Target, the putative sugar phosphate isomerase YwlF from bacteria: MRIAFANDHAAVAMRQPLLEELAALGHEVLDLGARDESRTDYPDFARAVGDALHRGQADRGIVVCGTGVGICIAANKLRGIRCALVTDEYAAVMSRRHNDANVLALRGREFDPDLNRKLLRRWLETPFDGDERHQRRIDKIARLEELNE

Starting design, a 71-residue minibinder: EESFRLLLSSERFESVWRFLRDRRDDFRDGEKFTYRGLEVRVEDKGDFVYVFIRDGDGEPFTIIFKRRRRR

Here is the predicted structure of the unmutated complex.
Amino acid sequence: MRIAFANDHAAVAMRQPLLEELAALGHEVLDLGARDESRTDYPDFARAVGDALHRGQADRGIVVCGTGVGICIAANKLRGIRCALVTDEYAAVMSRRHNDANVLALRGREFDPDLNRKLLRRWLETPFDGDERHQRRIDKIARLEELNE
Amino acid sequence: EESFRLLLSSERFESVWRFLRDRRDDFRDGEKFTYRGLEVRVEDKGDFVYVFIRDGDGEPFTIIFKRRRRR
């Protein structure tokens, strides 16, 4: 798959382990920065990943900030983005199986890089279950986006 | 005004990506060139190739490939 990856300044140290894990799994990586710890605003990076998905330039997205919370909130404001904040393996699997999450948010500060590599792997390898009830709920999420139009 | 985004058209983006993918096993460390107006720089990290791309004064981005033939 082609994966869009972006982070804010708080997650620069987490970049290398995650980018190399993605490539090692045989994915092609679009790295959208940030590359240094100069202060940045995480919503800009959520937007960059969302734009890549909207233009068909990536199949999935990965976003990282200090806690993962803020960048996940920002990503979920974008039409068609289903961002899952994942800090454990169960959430990695179930956000794919039940929610068809297309963007993964990870904690980037004071967090085990090896755990994040495992979470990333589990999330990417897990298919959507395709059940009618889960698809129906996903369709209702999409309708909520239309209410803002 | 947008503070960060890819400035390439979808056609240029896909053309560049395909060209780079086809060459991922053939890049040399430190190789620099221009492709369709984009400044390209390559870093060979053994099992991985990092391809840095800049479109003039725009924000640079990186494409990362796994080599199929080297460790």

The site on the target centers on a strand running from E28 through V29 and L30 to D31, with R2 on another strand nearby. One helical patch contributes L19, A23 and A24. Another contributes D44, F45, R47, A48, D51 and R55, a mix of charged and nonpolar side chains. The loop residues G26, H27, L32, R35 and Q57 complete the surface.

All structures here are computed, and so is every verdict on whether a substitution helps, hurts or leaves binding alone; nothing is measured. Each variant is built on and compared with the reference, meaning the best design up to that point, which at first is the starting design.

## Variant 1: E2K, R5K, F48Y

Together, E2K, R5K and F48Y are predicted to be neutral. Binder position 2, in the N-terminal loop, has no lasting contact as either glutamate or lysine. In helix 1, R5 sits near the like charges of target R47 and R55. K5 is still positive and still near R47, though it now has a backbone hydrogen bond to R55.

On strand 3, binder F48 lies against target E20, A23 and A24, while Y48 keeps only A23. Binder L6 also loses target L32, W17 loses target V29, and Y50 gives up its hydrogen bond to target E20. That so little changes overall suggests these contacts are dispensable or offset. The reference stays.

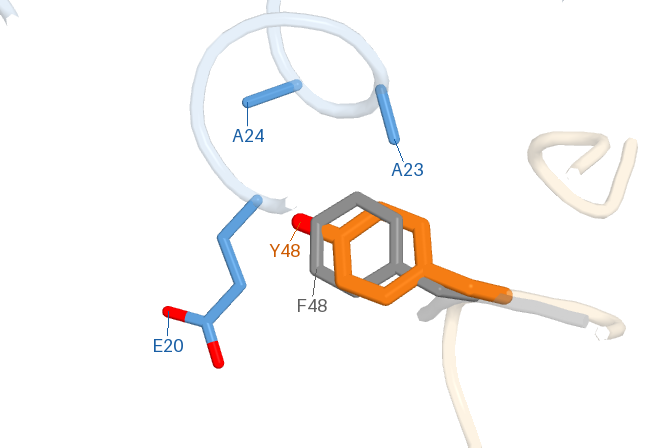
F48Y beside target E20, A23 and A24, with the old side chain in gray, the new one in orange and target residues in blue. These views use one predicted model apiece and draw its polar contacts as dashes; the description keeps to bonds found in a majority of the models.

## Variant 2: S10P, F13V, I64F

With S10P, F13V and I64F, predicted binding is far weaker. The variant has no reliable docked position, so only the old contacts can be read. Binder S10, in a loop, just grazes target R55. F13, in helix 2, rests on target L30 and Q57. I64, on strand 4, nestles against target L19 and V29 and shares a backbone hydrogen bond with V29.

Proline restricts the loop, valine has less reach than phenylalanine, and a ring at 64 may be too bulky to let the strands pair. Any of these could be responsible, and none is kept.

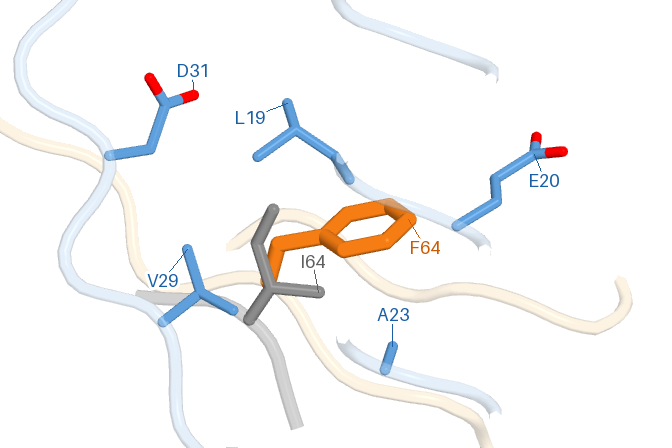
I64F with target L19, E20, A23, V29 and D31.

## Variant 3: F4M, R21I, I64R

The combination of F4M, R21I and I64R comes out far behind in the prediction, again without a credible placement. In the reference, binder F4 in helix 1 covers target L32 and A48. R21, in helix 2, lies along target E28 and forms a salt bridge with it, despite the nearby positive charge of target R2.

Methionine keeps position 4 nonpolar, but isoleucine cannot make that salt bridge, and arginine at 64 brings a charge to target L19 and V29. The last two look the more disruptive chemically, although the variant cannot separate them.

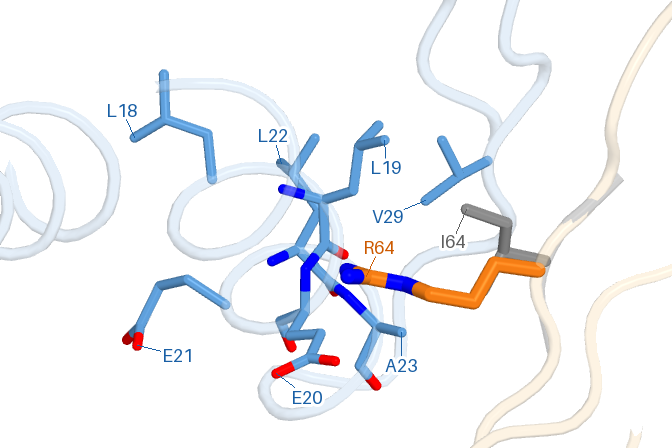
I64R, with the variant laid onto the earlier design's pose, among target L18, L19, E20, E21, L22, A23 and V29.

## Variant 4: K66R

K66R alone makes no real difference in silico. Binder K66, on strand 4, leans on target A23 and A24. Arginine preserves both contacts and adds a hydrogen bond to the backbone of A24. Either long, positive side chain seems to serve, perhaps because a hydrogen bond at the edge of an interface competes with water and gains little. The reference keeps its lysine.

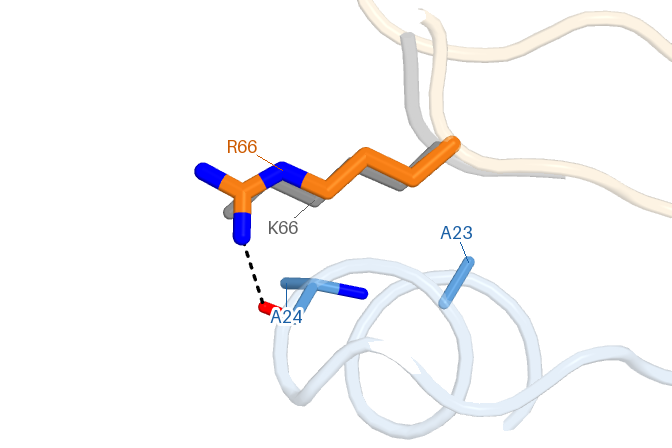
K66R next to target A23 and A24.

## Variant 5: E2W, F13V, R21N

E2W, F13V and R21N are predicted to be strongly deleterious as a set, and no trustworthy complex emerges. Binder E2 has no steady contact to lose, though tryptophan adds considerable bulk. Valine again removes the ring that meets target L30 and Q57, and asparagine is too short and lacks the charge to replace R21's salt bridge with target E28.

Both variants carrying F13V fare badly, as do both that remove the charge at 21. That casts suspicion on the two helix 2 substitutions without isolating either.

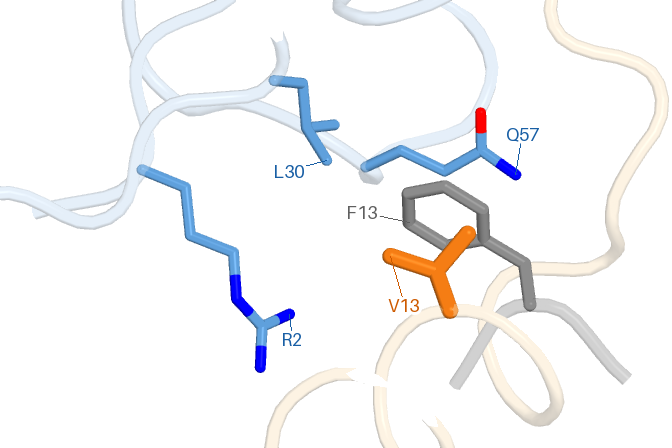
F13V with target R2, L30 and Q57.

## Variant 6: W17R, T62D, K66R

The variant carrying W17R, T62D and K66R underperforms badly in silico and cannot be docked with confidence. Binder W17, in helix 2, spreads over target R2, E28, V29 and L30 and hydrogen bonds to E28. T62, on strand 4, pairs backbone to backbone with target D31, rests against it, and hydrogen bonds to target R35.

Arginine at 17 trades a broad ring for a positive charge near target R2, and aspartate at 62 puts a negative charge next to target D31. Since K66R is neutral alone, these two are the likelier causes.

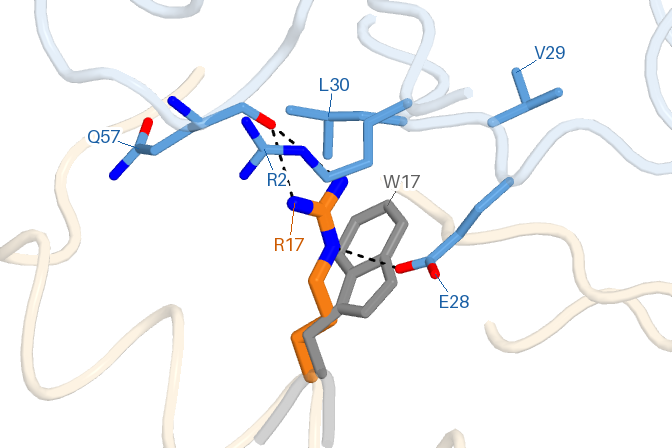
W17R with target R2, E28, V29, L30 and Q57.

## Variant 7: R5G, W17E, T62N

Predicted binding is much weaker with R5G, W17E and T62N, and the binder again finds no convincing position. Glycine removes binder R5's charge from the vicinity of target R47 and R55, but tends to destabilize a helix. Glutamate at 17 loses the ring and would face the like charge of target E28. Asparagine at 62 lacks the branched shape that makes threonine comfortable in a strand.

With a different pair of replacements faring just as poorly, W17, T62 or both probably matter for their particular shapes. The starting design remains the reference.

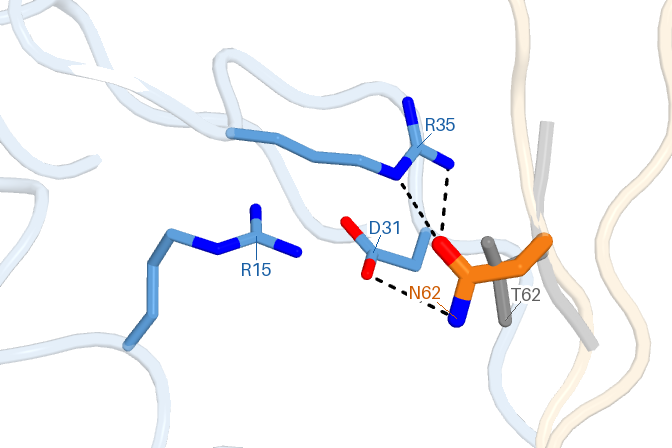
T62N with target R15, D31 and R35.

## Variant 8: E14Q, R21K, P60A

E14Q, R21K and P60A together come out behind in the prediction. In helix 2, binder E14 forms a salt bridge with target R2, whereas Q14 makes hydrogen bonds to R2 and to the backbone of target G56. K21 retains both the packing and the salt bridge with target E28, and is no longer close to R2's charge.

In the loop before strand 4, binder P60 has a backbone hydrogen bond to target R35, which A60 only brushes. Binder L6 also slips off target L32. A lost charge pair or a floppier loop might explain the decline, but the blame cannot be assigned.

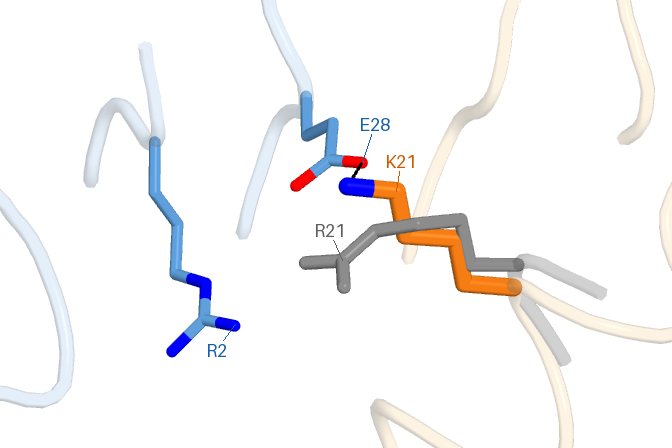
R21K with target R2 and E28.

## Variant 9: F48T

F48T is predicted to be beneficial. The binder's phenylalanine lay across target E20, A23 and A24, while threonine hardly reaches A23. Also gone are the hydrogen bonds from binder Y50 to target E20 and from P60 to target R35, along with K66's contact with target A24. Binder R5 gains packing against target D51.

The contacts, mostly losses, do not explain the improvement. Possibly a small, branched residue suits strand 3 and lets the binder settle differently. F48T is carried forward, and this variant becomes the reference.

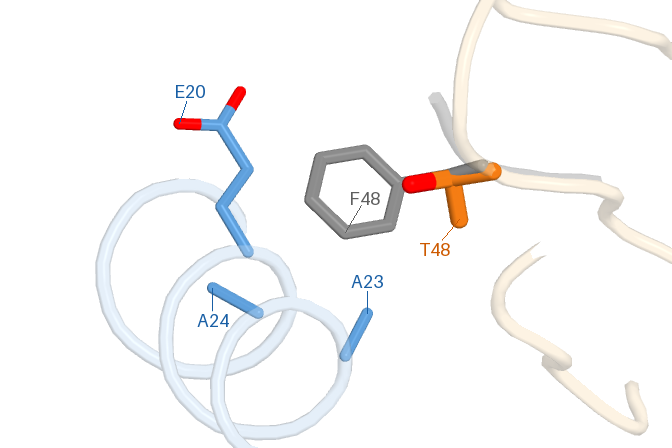
F48T with target E20, A23 and A24.

## Variant 10: S9R

Adding S9R leaves predicted binding about where it was. Binder position 9, in helix 1, makes no persistent contact as serine or arginine. Meanwhile, binder R5 loses the packing and salt bridge it has with target D51 in the new reference, but also moves away from the positive target R55. Those effects may cancel. S9 stays in the reference.

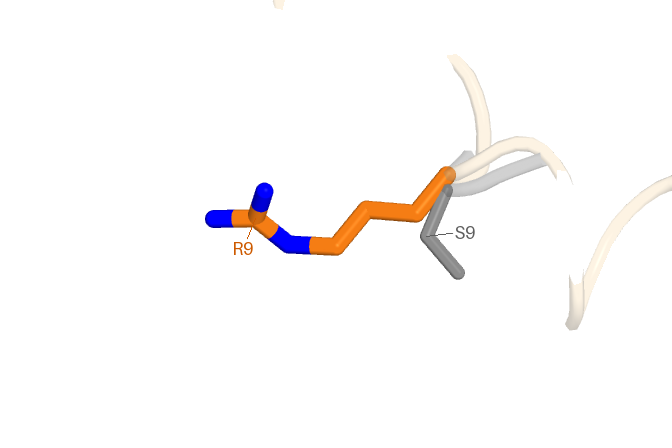
S9R, with no target residue close enough to be drawn.

## Variant 11: F4Y

F4Y is predicted to be neutral. In the current reference, binder F4 lies against target D44 and F45, rather than L32 and A48 as at the start. Tyrosine meets the same residues, and its hydroxyl finds no hydrogen bond to the target. Binder R5's packing on target D51 is lost at no evident cost, and the reference is unchanged.

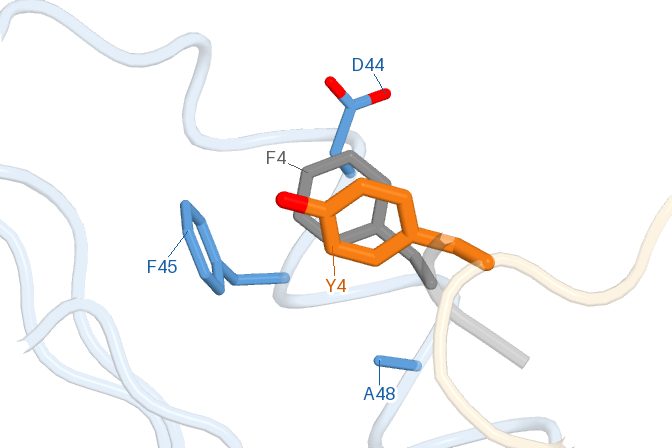
F4Y with target D44, F45 and A48.

## Variant 12: F4I

F4I comes out level with the reference in the prediction. Isoleucine keeps the contacts with target D44 and F45 and also reaches target A48, while binder R5 again stops packing on target D51. In this background, position 4 appears to offer general nonpolar surface without needing a ring. F4 is retained.

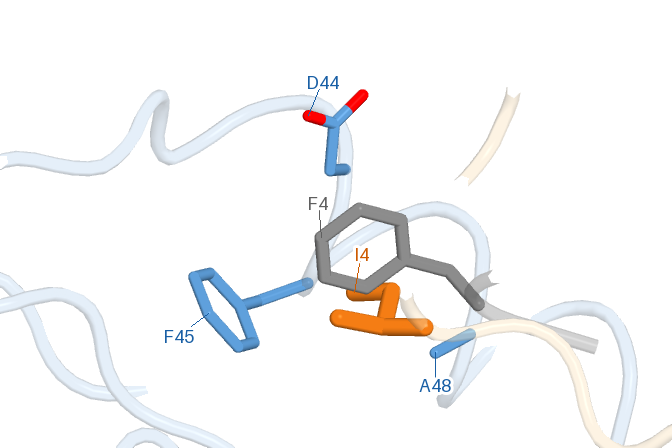
F4I with target D44, F45 and A48.

## Variant 13: L6V, P60E, I63L

Predicted binding is weaker with L6V, P60E and I63L. In the reference, binder L6 in helix 1 touches target L30 and has a backbone hydrogen bond to target R55. The shorter valine only skims target R55 and Q57. Position 60 has no stable contact before or after, and on strand 4, L63 packs against target L30 where I63 was barely in reach of V29 and L30.

Binder R24 gains a salt bridge with target E28, but R5 loses its hold on target D51 and its proximity to R47. Helix 1 may be seated less well, though no single substitution can be blamed. All are dropped.

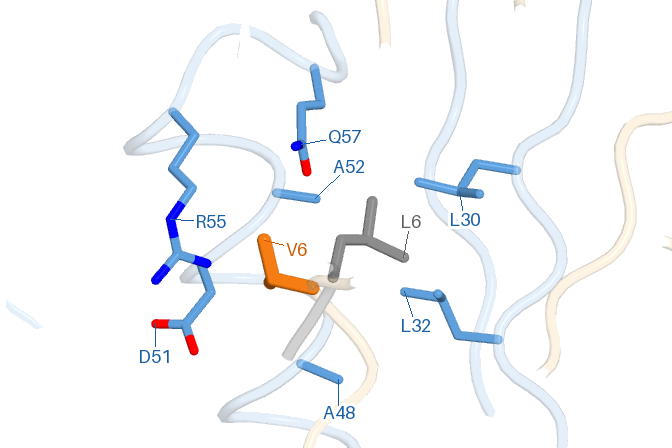
L6V with target L30, L32, A48, D51, A52, R55 and Q57.

## Variant 14: E1D

E1D neither outperforms nor underperforms in silico. The binder's first residue makes glancing contact with target R47 as glutamate and has no steady partner as the shorter aspartate. Binder R5 once more loses both its salt bridge with target D51 and its closeness to target R55. The tip of the chain seems to contribute little, and the reference stands.

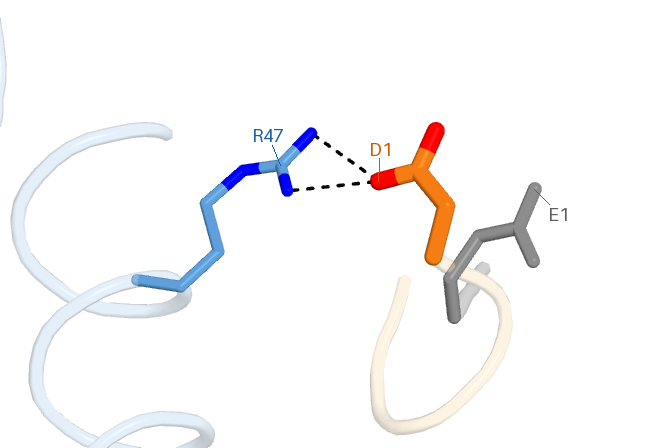
E1D near target R47.

## Variant 15: T48D

T48D is predicted to be deleterious. Threonine and aspartate both make only marginal contact with target A23. Elsewhere, binder W17 loses target V29 and binder R24 gains a salt bridge with target E28, which gives no clear explanation. Aspartate is a poor strand former and would bring a negative charge toward target E20, so small size alone is probably not enough here. T48 stays.

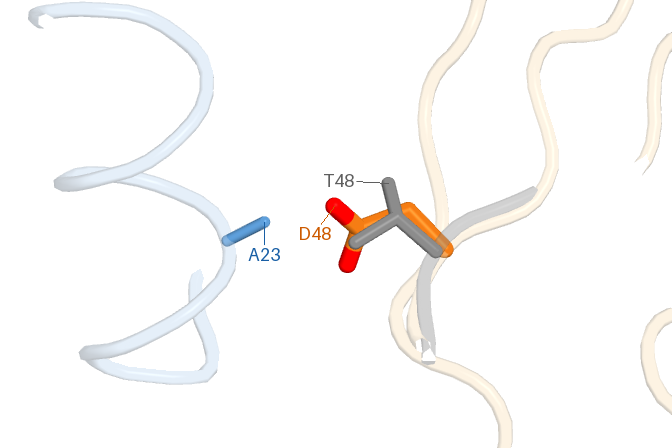
T48D beside target A23.

## Variant 16: R5M

With R5M, predicted binding is essentially unchanged. Binder R5 has a mixed environment: it packs against target D51 and R55 and forms a salt bridge with D51, but sits near the positive charges of R47 and R55. Methionine gives up attraction and repulsion alike and settles on the nonpolar target L32 and A48. The trade looks even, and the reference holds.

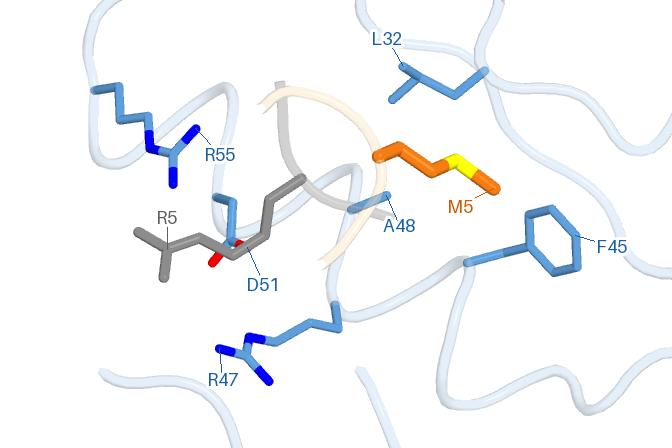
R5M with target L32, F45, R47, A48, D51 and R55.

## Variant 17: E2L, R5M, S9R

The combination of E2L, R5M and S9R outperforms the reference in silico. Binder L2 packs on target F45, where glutamate had no steady contact, and M5 lies on target A48 and D51. R9, unlike the serine it replaces, engages the target: it takes over the salt bridge with D51, rests along R55 and makes a backbone hydrogen bond to it, though it is near R47's like charge.

Elsewhere, binder E14 swaps its salt bridge with target R2 for a hydrogen bond to target Q57. W17 gains Q57 and loses V29, F13 leaves Q57, and K66 meets target G26.

R5M and S9R are each neutral alone, and E2L is not tested alone, so the gain could come from the leucine or from cooperation. Plausibly, removing R5 frees target D51 for R9. All three substitutions join F48T in the new reference.

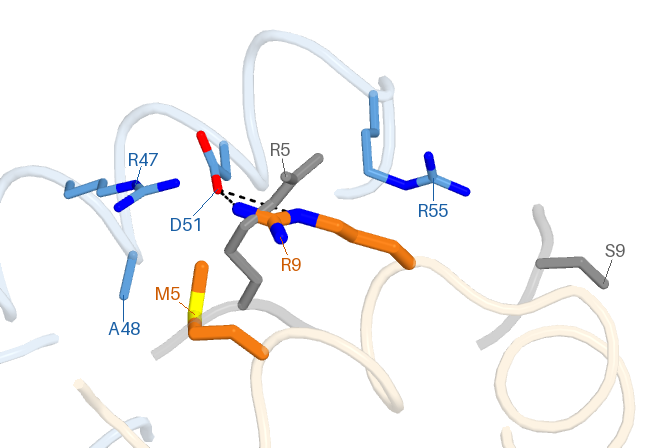
R5M and S9R with target R47, A48, D51 and R55.

## Variant 18: F4L, S10R, F52S

F4L, S10R and F52S leave the design far behind in the prediction. Binder F4 now rests on target L32, and L4 has no lasting contact. Position 10 only grazes target R55 as either residue. On strand 3, binder F52 packs against target R35, a contact the small serine cannot keep.

Binder R9 also loses its salt bridge with target D51, its packing on R55 and its proximity to R47. Renewed contacts from F13 to target L30 and Q57, and from E14 to target R2, evidently do not compensate. Position 4 tolerated isoleucine earlier, so the lost ring there need not be the cause. F52S could disturb the binder's own fold, and R10 could unsettle the adjacent R9. None is kept.

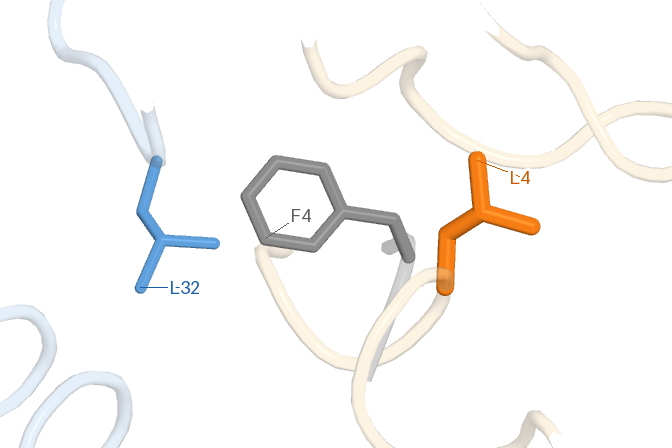
F4L next to target L32.

## Variant 19: R9Q, T48A, I64Y

R9Q, T48A and I64Y are together predicted to be severely deleterious, with no dependable bound pose. Glutamine at binder position 9 cannot form the salt bridge with target D51. Alanine at 48 gives up little contact with target A23, but favors a strand less than threonine does. Tyrosine at 64 places a large ring where isoleucine fits against target L19 and V29.

Phenylalanine, arginine and tyrosine at 64 all accompany a collapse of the predicted complex. That suggests a tight fit, although each comes with other substitutions.

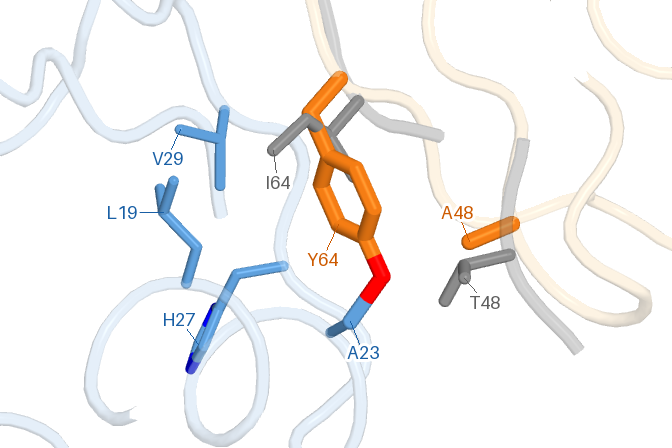
I64Y and T48A with target L19, A23, H27 and V29.

## The overall best and what the target wants

The best design is variant 17, which differs from the start by E2L, R5M, S9R and F48T. Its predicted binding is far stronger than the starting design's, and its interface is modelled with confidence.

Its sequence: ELSFMLLLRSERFESVWRFLRDRRDDFRDGEKFTYRGLEVRVEDKGDTVYVFIRDGDGEPFTIIFKRRRRR

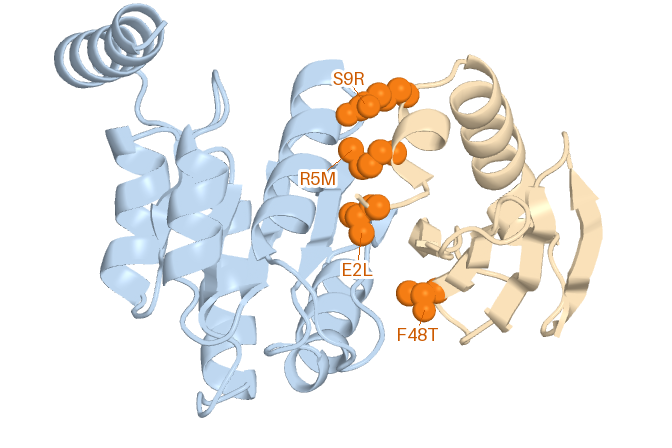
The whole final complex, with the target in pale blue, the binder in pale orange and the side chains that differ from the start as orange spheres.

The predictions favor a binder that pairs a strand with the target's E28 to D31 strand. Binder T62 and I64 make the backbone hydrogen bonds, with threonine also reaching target R35 and isoleucine fitting against target L19 and V29. Binder F61 and F65 flank them on target L30 and E28, and F52 covers R35. From helix 2, the favored arrangement is a broad aromatic at 17 over target E28 and L30, with a positive residue at 21 pairing with E28. Support for these positions comes from modelled contacts and combined substitutions rather than individual tests.

At the binder's N-terminal end, the predictions favor nonpolar side chains at 2, 4 and 5, facing target F45, L32 and A48, together with arginine at 9 for target D51. Position 48 does best as threonine, the one gain traced to a single substitution, while position 66 accepts lysine or arginine.

The predictions argue against aspartate at 48 and, less directly, against large or charged residues at 64, replacing W17 and T62, removing the charge at 21, or shrinking F13 or F52.